# Mutations in a helical minibinder against a PepSY domain

The binder covered a surface of a PepSY domain-containing protein from Streptomycetaceae that comprised the N-terminal segment, the start of a helix and a neighboring strand.

Target sequence: MPSVPADQALAKAVGAVPGGKVDALSVVGRQGGGSSWAVEVLGADGVRHLVTVDGTDGSITGNTTNGR

Starting binder, 94 residues: SEEEERQELIEAIEKVIELVEKTPESEAKKEILTTAKKLLKIVKNAGNMSEEEAKEFKEKKKILLSLLSRFLEKQTDEELIRNIIKLLTALPNA

Backbone model:
């Protein structure tokens, strides 16, 4: 399990997406050990973001959208 | 719809209560069950929610998010973990 609590990861991810609502939350493993939170956030503009939060320090390590 | 979202939240809370009841006795278990049951009662009465109940809902939601987040770190039961995560997803949007 990540060291960063889920509620902190959720708050961080939602804050990165204007008007964001949490769509999904999961724990993902990393090569070499450690864990991350993967948070799918639906923005106010209808764009889904996959926001990854490092499970140790709580930093955002990714914020990707459907690139179409 | 709003009613479908409310029913999904009720079901998510009920499932977590059911699973947490089966865990060993702990202070965390007691606090989670107390908070979740109060929140469930408020959600079930949403059509007649007073200003005081709305304030209590907001406060209990915040408390339950924190309690579940920390409780999750200590768990290894996949069904319990999956259902806690499901509720953690639903609560912020409620």
């Amino acid at each position: 399990m990540p060291s960063v609590p889920a509620d902190q990861a959720l708050a961080k991810a939602v804050g990165a997406v204007p008007g964001g609502k949490v769509d999904a939350l999961s724990v993902v493993g990393r090569q070499g050990g450690g864990s991350s939170w993967a948070v799918e956030v639906l923005g106010a503009d209808g764009v889904r973001h996959l926001v990854t939060v490092d499970g140790t320090d709580g930093s955002i390590t990714g914020n990707t959208t459907n690139g179409r | 719809s709003e009613e479908e979202e409310r029913q999904e939240l009720i079901e998510a809370i009920e499932k977590v209560i059911e699973l947490v009841e089966k865990t060993p006795e702990s202070e965390a278990k007691k606090e989670i069950l107390t908070t979740a049951k109060k929140l469930l009662k408020i959600v079930k009465n949403a059509g007649n929610m007073s200003e005081e109940e709305a304030k209590e809902f907001k406060e209990k939601k915040k408390i339950l998010l924190s309690l579940l987040s920390r409780f999750l770190e200590k768990q290894t039961d996949e069904e319990l973990i999956r259902n806690i995560i499901k509720l953690l997803t639903a609560l912020p949007n409620a």

On binder helix 3, Ser69 hydrogen-bonded to target Ala6 and Asp7, and Leu72 lay against target Met1. On helix 4, Ile85, Leu88, Thr89 and Asn93 met the target strand from Lys21 to Leu25.

All structures and binding outcomes described here were computed, not measured. Each candidate was made from, and compared with, the best design so far, called the reference.

## E52K

Binder Glu52, in helix 3, had no persistent target contact. With lysine there, predicted binding was much weaker. The complex could not be modelled reliably, and the contacts did not explain why this distant charge reversal mattered.

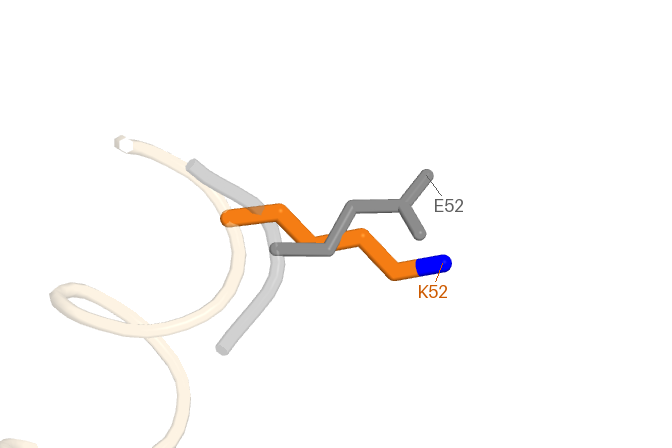
E52K is overlaid on the reference pose, with the old side chain gray and the new one orange; target residues, blue in close-ups, are too distant to appear. Here and below, any dashes link polar atoms that lie close in one sampled model; the discussion ignores those that don't recur across predictions.

## E73D

Binder Glu73, in helix 3, grazed target Met1, Pro2, Ser3 and Pro5. Shortening it to aspartate had a negative predicted effect. No dependable binding mode emerged; a charge held closer to the backbone may have suited this largely nonpolar segment poorly.

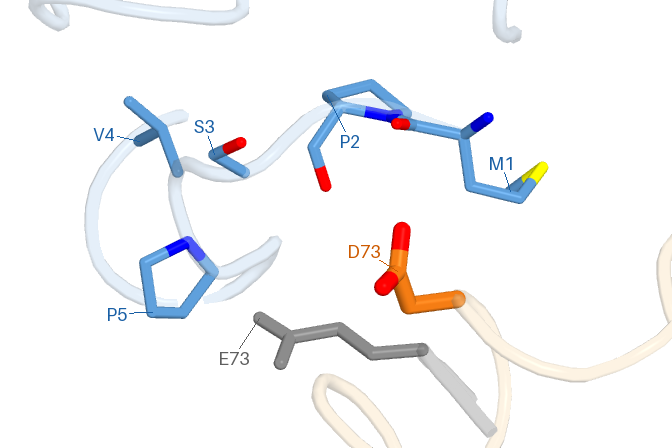
E73D is shown with target Met1 through Pro5.

## I32V/E73P

Binder Ile32, in helix 2, lay outside the interface, while Glu73 brushed the target's N-terminus. Predicted binding was stronger, and the candidate became the reference.

Val32 stayed clear of the target, whereas Pro73 rested against Met1. Binder Ser69 gained contact with target Pro5 and lost its hydrogen bond to the Ala6 backbone. An uncharged ring plausibly suited methionine better than either acid, although the two mutations were not tested separately.

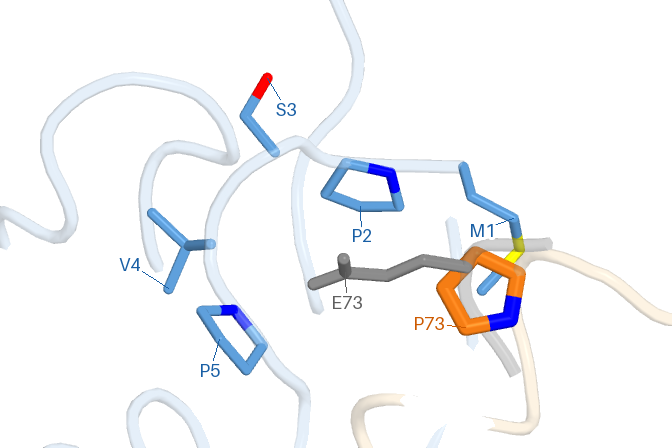
E73P is shown with target Met1 through Pro5.

## P92T

Binder Pro92, near the end of helix 4, sat against target Val22. Threonine had a large positive predicted effect and was carried forward.

Thr92 still touched Val22, and the backbone of binder Asn93 gained a hydrogen bond to target Lys21. Contacts between binder Leu88 and target Leu25, and between binder Thr89 and target Ala24, were lost. Removing proline probably let the helix end settle into a better hydrogen-bonding geometry.

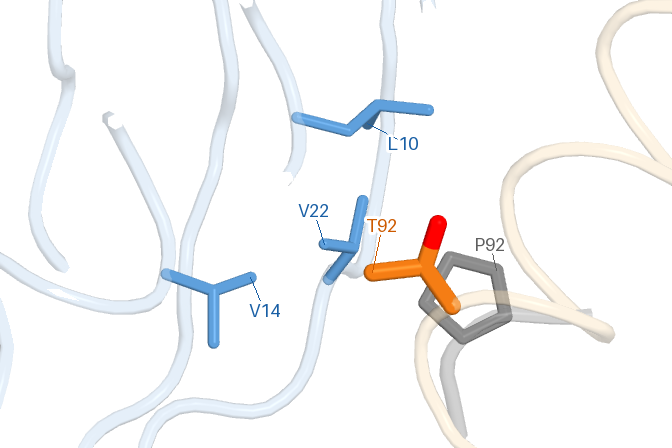
P92T is shown with target Leu10, Val14 and Val22.

## L65Y

Binder Leu65, in helix 3, made only marginal contact with target Asp7. The tyrosine candidate showed far weaker predicted binding and had no reliable placement. The aromatic ring may have been too bulky beside the target helix.

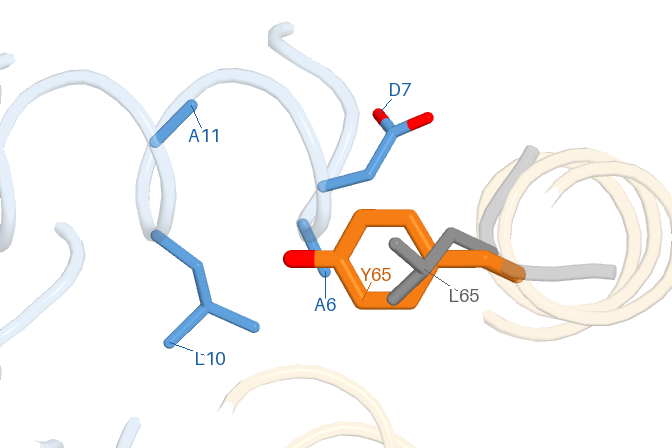
L65Y is shown with target Ala6, Asp7, Leu10 and Ala11.

## R70S

Binder Arg70, in helix 3, lightly touched target Pro5, Asp7 and Gln8. Serine left predicted binding essentially unchanged, and the reference was kept. Ser70 made no lasting contact, suggesting that the arginine had contributed little despite the nearby acid.

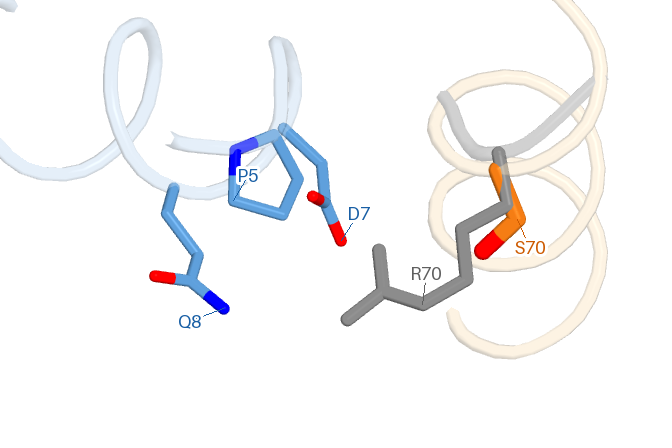
R70S is shown with target Pro5, Asp7 and Gln8.

## S69P

Binder Ser69 nestled against target Pro5, Ala6 and Asp7, hydrogen-bonding to both the backbone and the side chain of Asp7. The predicted effect of proline was strongly negative. No trustworthy complex was obtained, probably because proline removed the hydroxyl and could also distort helix 3.

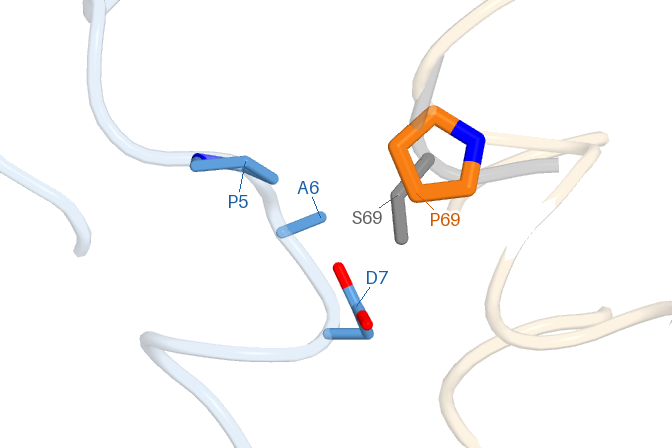
S69P is shown with target Pro5, Ala6 and Asp7.

## N93Y

Binder Asn93 contacted target Lys21 and Val22, bonding to Lys21 through its own backbone and to the Val22 backbone through its side chain. Tyrosine made predicted binding much weaker and left the binder's position uncertain. A large ring was unlikely to reproduce the short amide's hydrogen bond to the strand.

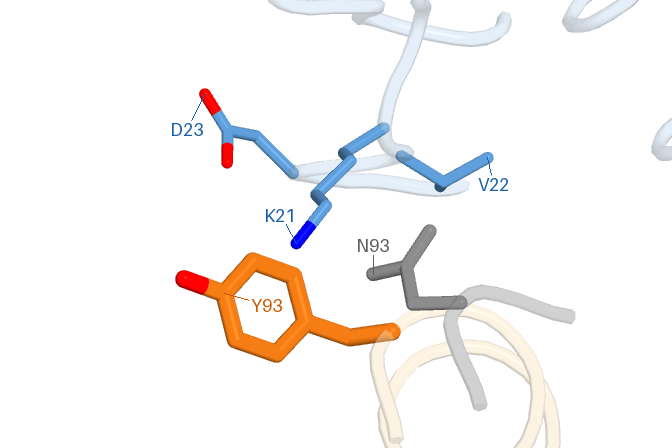
N93Y is shown with target Lys21, Val22 and Asp23.

## T89I

Binder Thr89, in helix 4, now touched only target Val22. Isoleucine gave stronger predicted binding, and this candidate became the reference. Ile89 spanned Val22, Ala24 and Leu25, so the larger, nonpolar side chain probably covered this hydrophobic patch more fully.

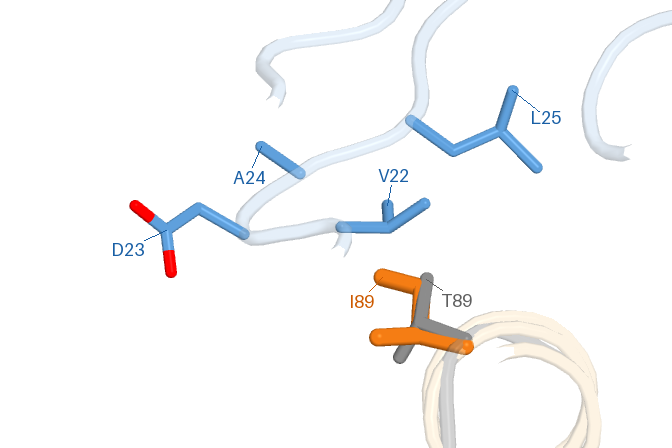
T89I is shown with target Val22 through Leu25.

## L72R/N93S

Binder Leu72 lay against target Met1, and Asn93 held the strand at Lys21 and Val22. Together the mutations had a large negative predicted effect, and no convincing complex was modelled. Arginine introduced charge at a nonpolar contact, and serine may have been too short to reach the Val22 backbone; either could have been responsible.

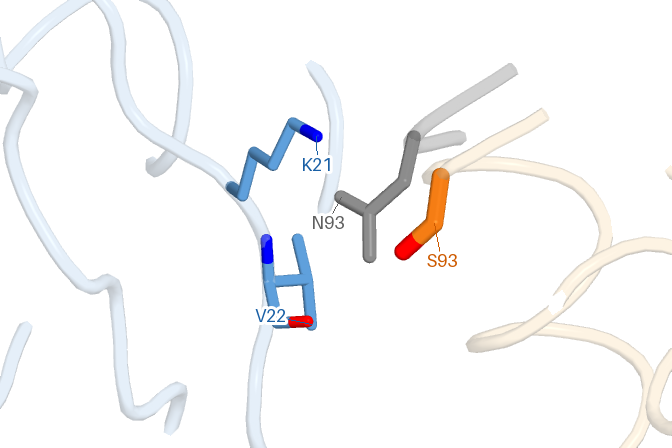
N93S is shown with target Lys21 and Val22.

## R70K/I89L

Binder Arg70 skimmed target Pro5 and Gln8, while Ile89 covered Val22, Ala24 and Leu25. Predicted binding was about the same, so the reference stood.

Lys70 had no regular contact, and Leu89 traded target Leu25 for Asp23. Binder Leu65 and Thr92 picked up contacts with target Asp7 and Val22, respectively, while binder Ile85 lost Leu25 and Asn93 lost its packing against Val22. Leucine appeared to be a workable hydrophobic alternative, with gains and losses roughly balancing.

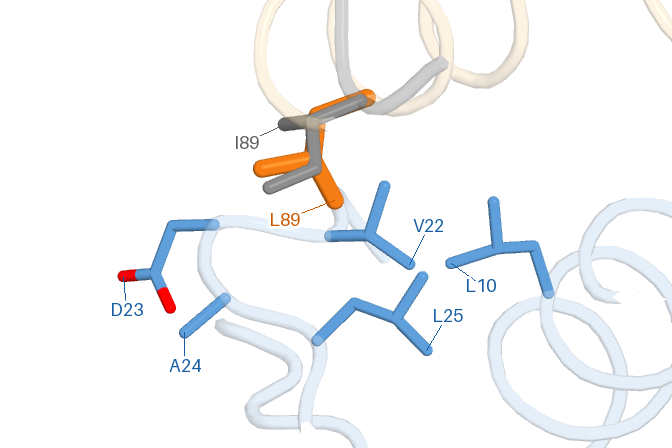
I89L is shown with target Leu10 and Val22 through Leu25.

## E5T/R70K

Binder Glu5, in helix 1, just reached target Lys21, and Arg70 just reached Pro5 and Gln8. The predicted effect was negligible, and neither mutation was retained. Both new side chains lacked persistent contacts, suggesting that these peripheral interactions were dispensable.

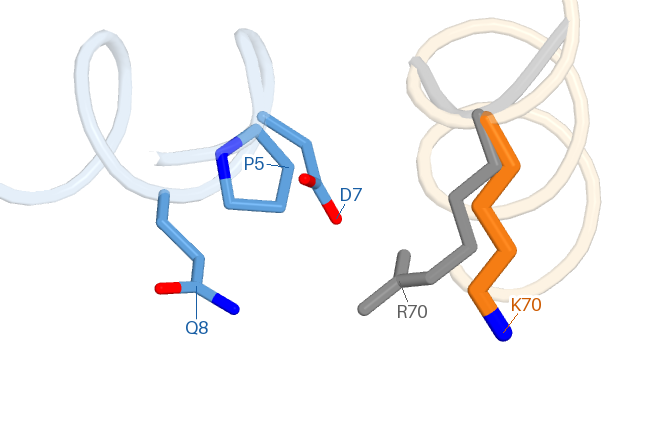
R70K is shown with target Pro5, Asp7 and Gln8.

## E8G

Binder Glu8, in helix 1, made no consistent target contact. Predicted binding hardly moved with glycine, and the reference remained. Gly8 was also off the interface, and any cost to helix stability was not apparent.

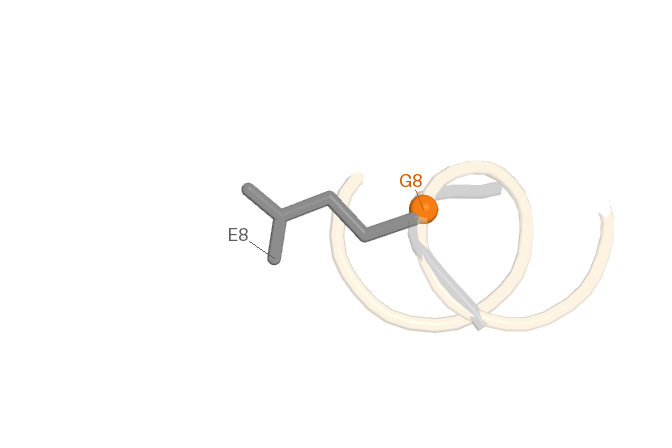
E8G is shown with no target residue near enough to draw.

## L65V/L88M

Binder Leu65 grazed target Asp7, and Leu88, in helix 4, grazed Ala6, Leu10 and Leu25. This pair weakened predicted binding.

Val65 settled against Asp7 and Met88 against Ala6. Binder Ser69 regained its hydrogen bond to the Ala6 backbone but lost packing with Pro5 and Ala6. The new contacts may have disturbed the fit around Ser69, though neither mutation could be singled out.

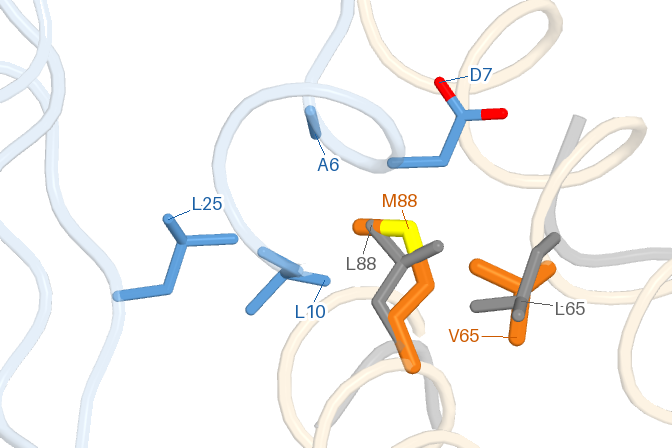
L88M and L65V are shown with target Ala6, Asp7, Leu10 and Leu25.

## R70K/I89K

Binder Arg70 lay at the fringe of target Pro5 and Gln8, and Ile89 sat on Val22, Ala24 and Leu25. Predicted binding was far weaker.

Lys70 again lacked steady contacts. Lys89 kept all three partners and added a hydrogen bond to the target Asp23 backbone, while binder Thr92 gained contact with Val22. Because R70K had appeared in two neutral candidates, Lys89 was the likelier cause: placing a charge on the hydrophobic patch probably cost more than the hydrogen bond returned.

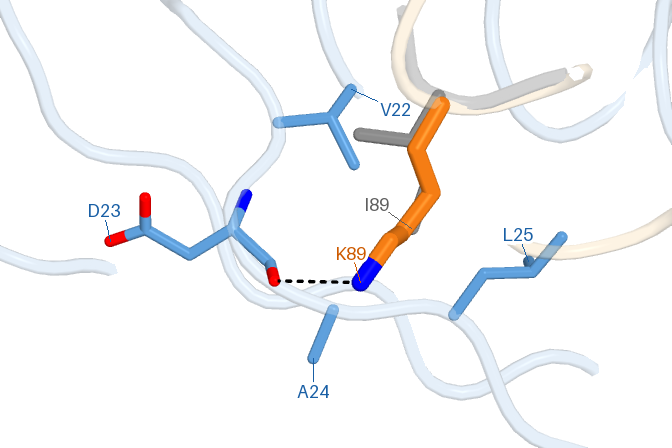
I89K is shown with target Val22 through Leu25.

## I89K/N93H

Binder Ile89 and Asn93 together gripped the target strand at Lys21, Val22, Ala24 and Leu25. The predicted effect of replacing both was strongly negative, with no reliable binding mode. Charge at position 89 and loss of the amide at 93 may both have contributed.

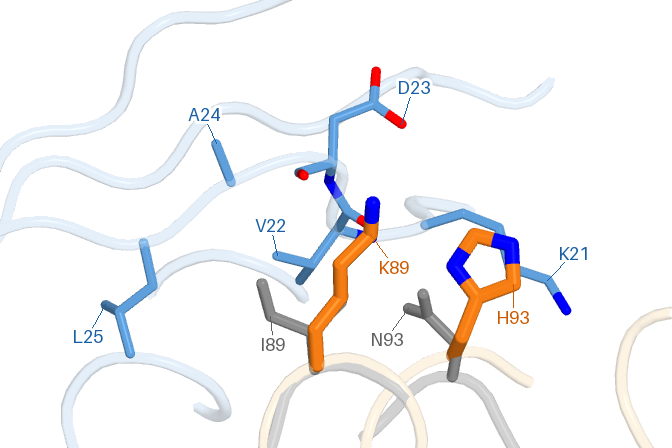
I89K and N93H are overlaid on the reference pose with target Lys21 through Leu25.

## Final design and target preferences

The best design carried I32V/E73P/T89I/P92T. Its predicted binding was much stronger than that of the starting binder, and its interface was modelled with confidence.

Final binder: SEEEERQELIEAIEKVIELVEKTPESEAKKEVLTTAKKLLKIVKNAGNMSEEEAKEFKEKKKILLSLLSRFLPKQTDEELIRNIIKLLIALTNA

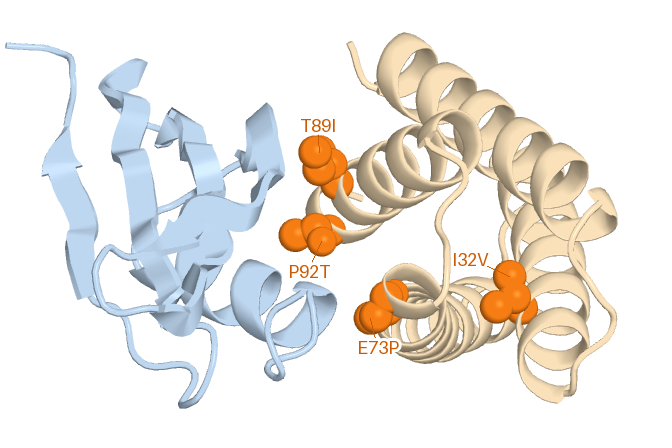
The whole final complex is shown with the target pale blue, the binder pale orange and the side chains that differ from the start as orange spheres.

On binder helix 3, the predictions favored a small hydrogen-bonding serine at 69, facing target Pro5 through Asp7. They also favored nonpolar Leu72 and Pro73 against target Met1, although that evidence came largely from paired mutations. On helix 4, they favored isoleucine or leucine at 89 over the target's Val22–Leu25 patch, threonine over proline at 92, and asparagine at 93 bonding to target Lys21 and Val22. Binder Ile85 also contacted target Leu25 but was never varied.

Binder positions 5, 8 and 70 tolerated the substitutions tried. The predictions argued against proline at 69, aspartate at 73, tyrosine at 65 or 93, lysine at 52 and, most likely, positive charge at 89, even where it added a hydrogen bond.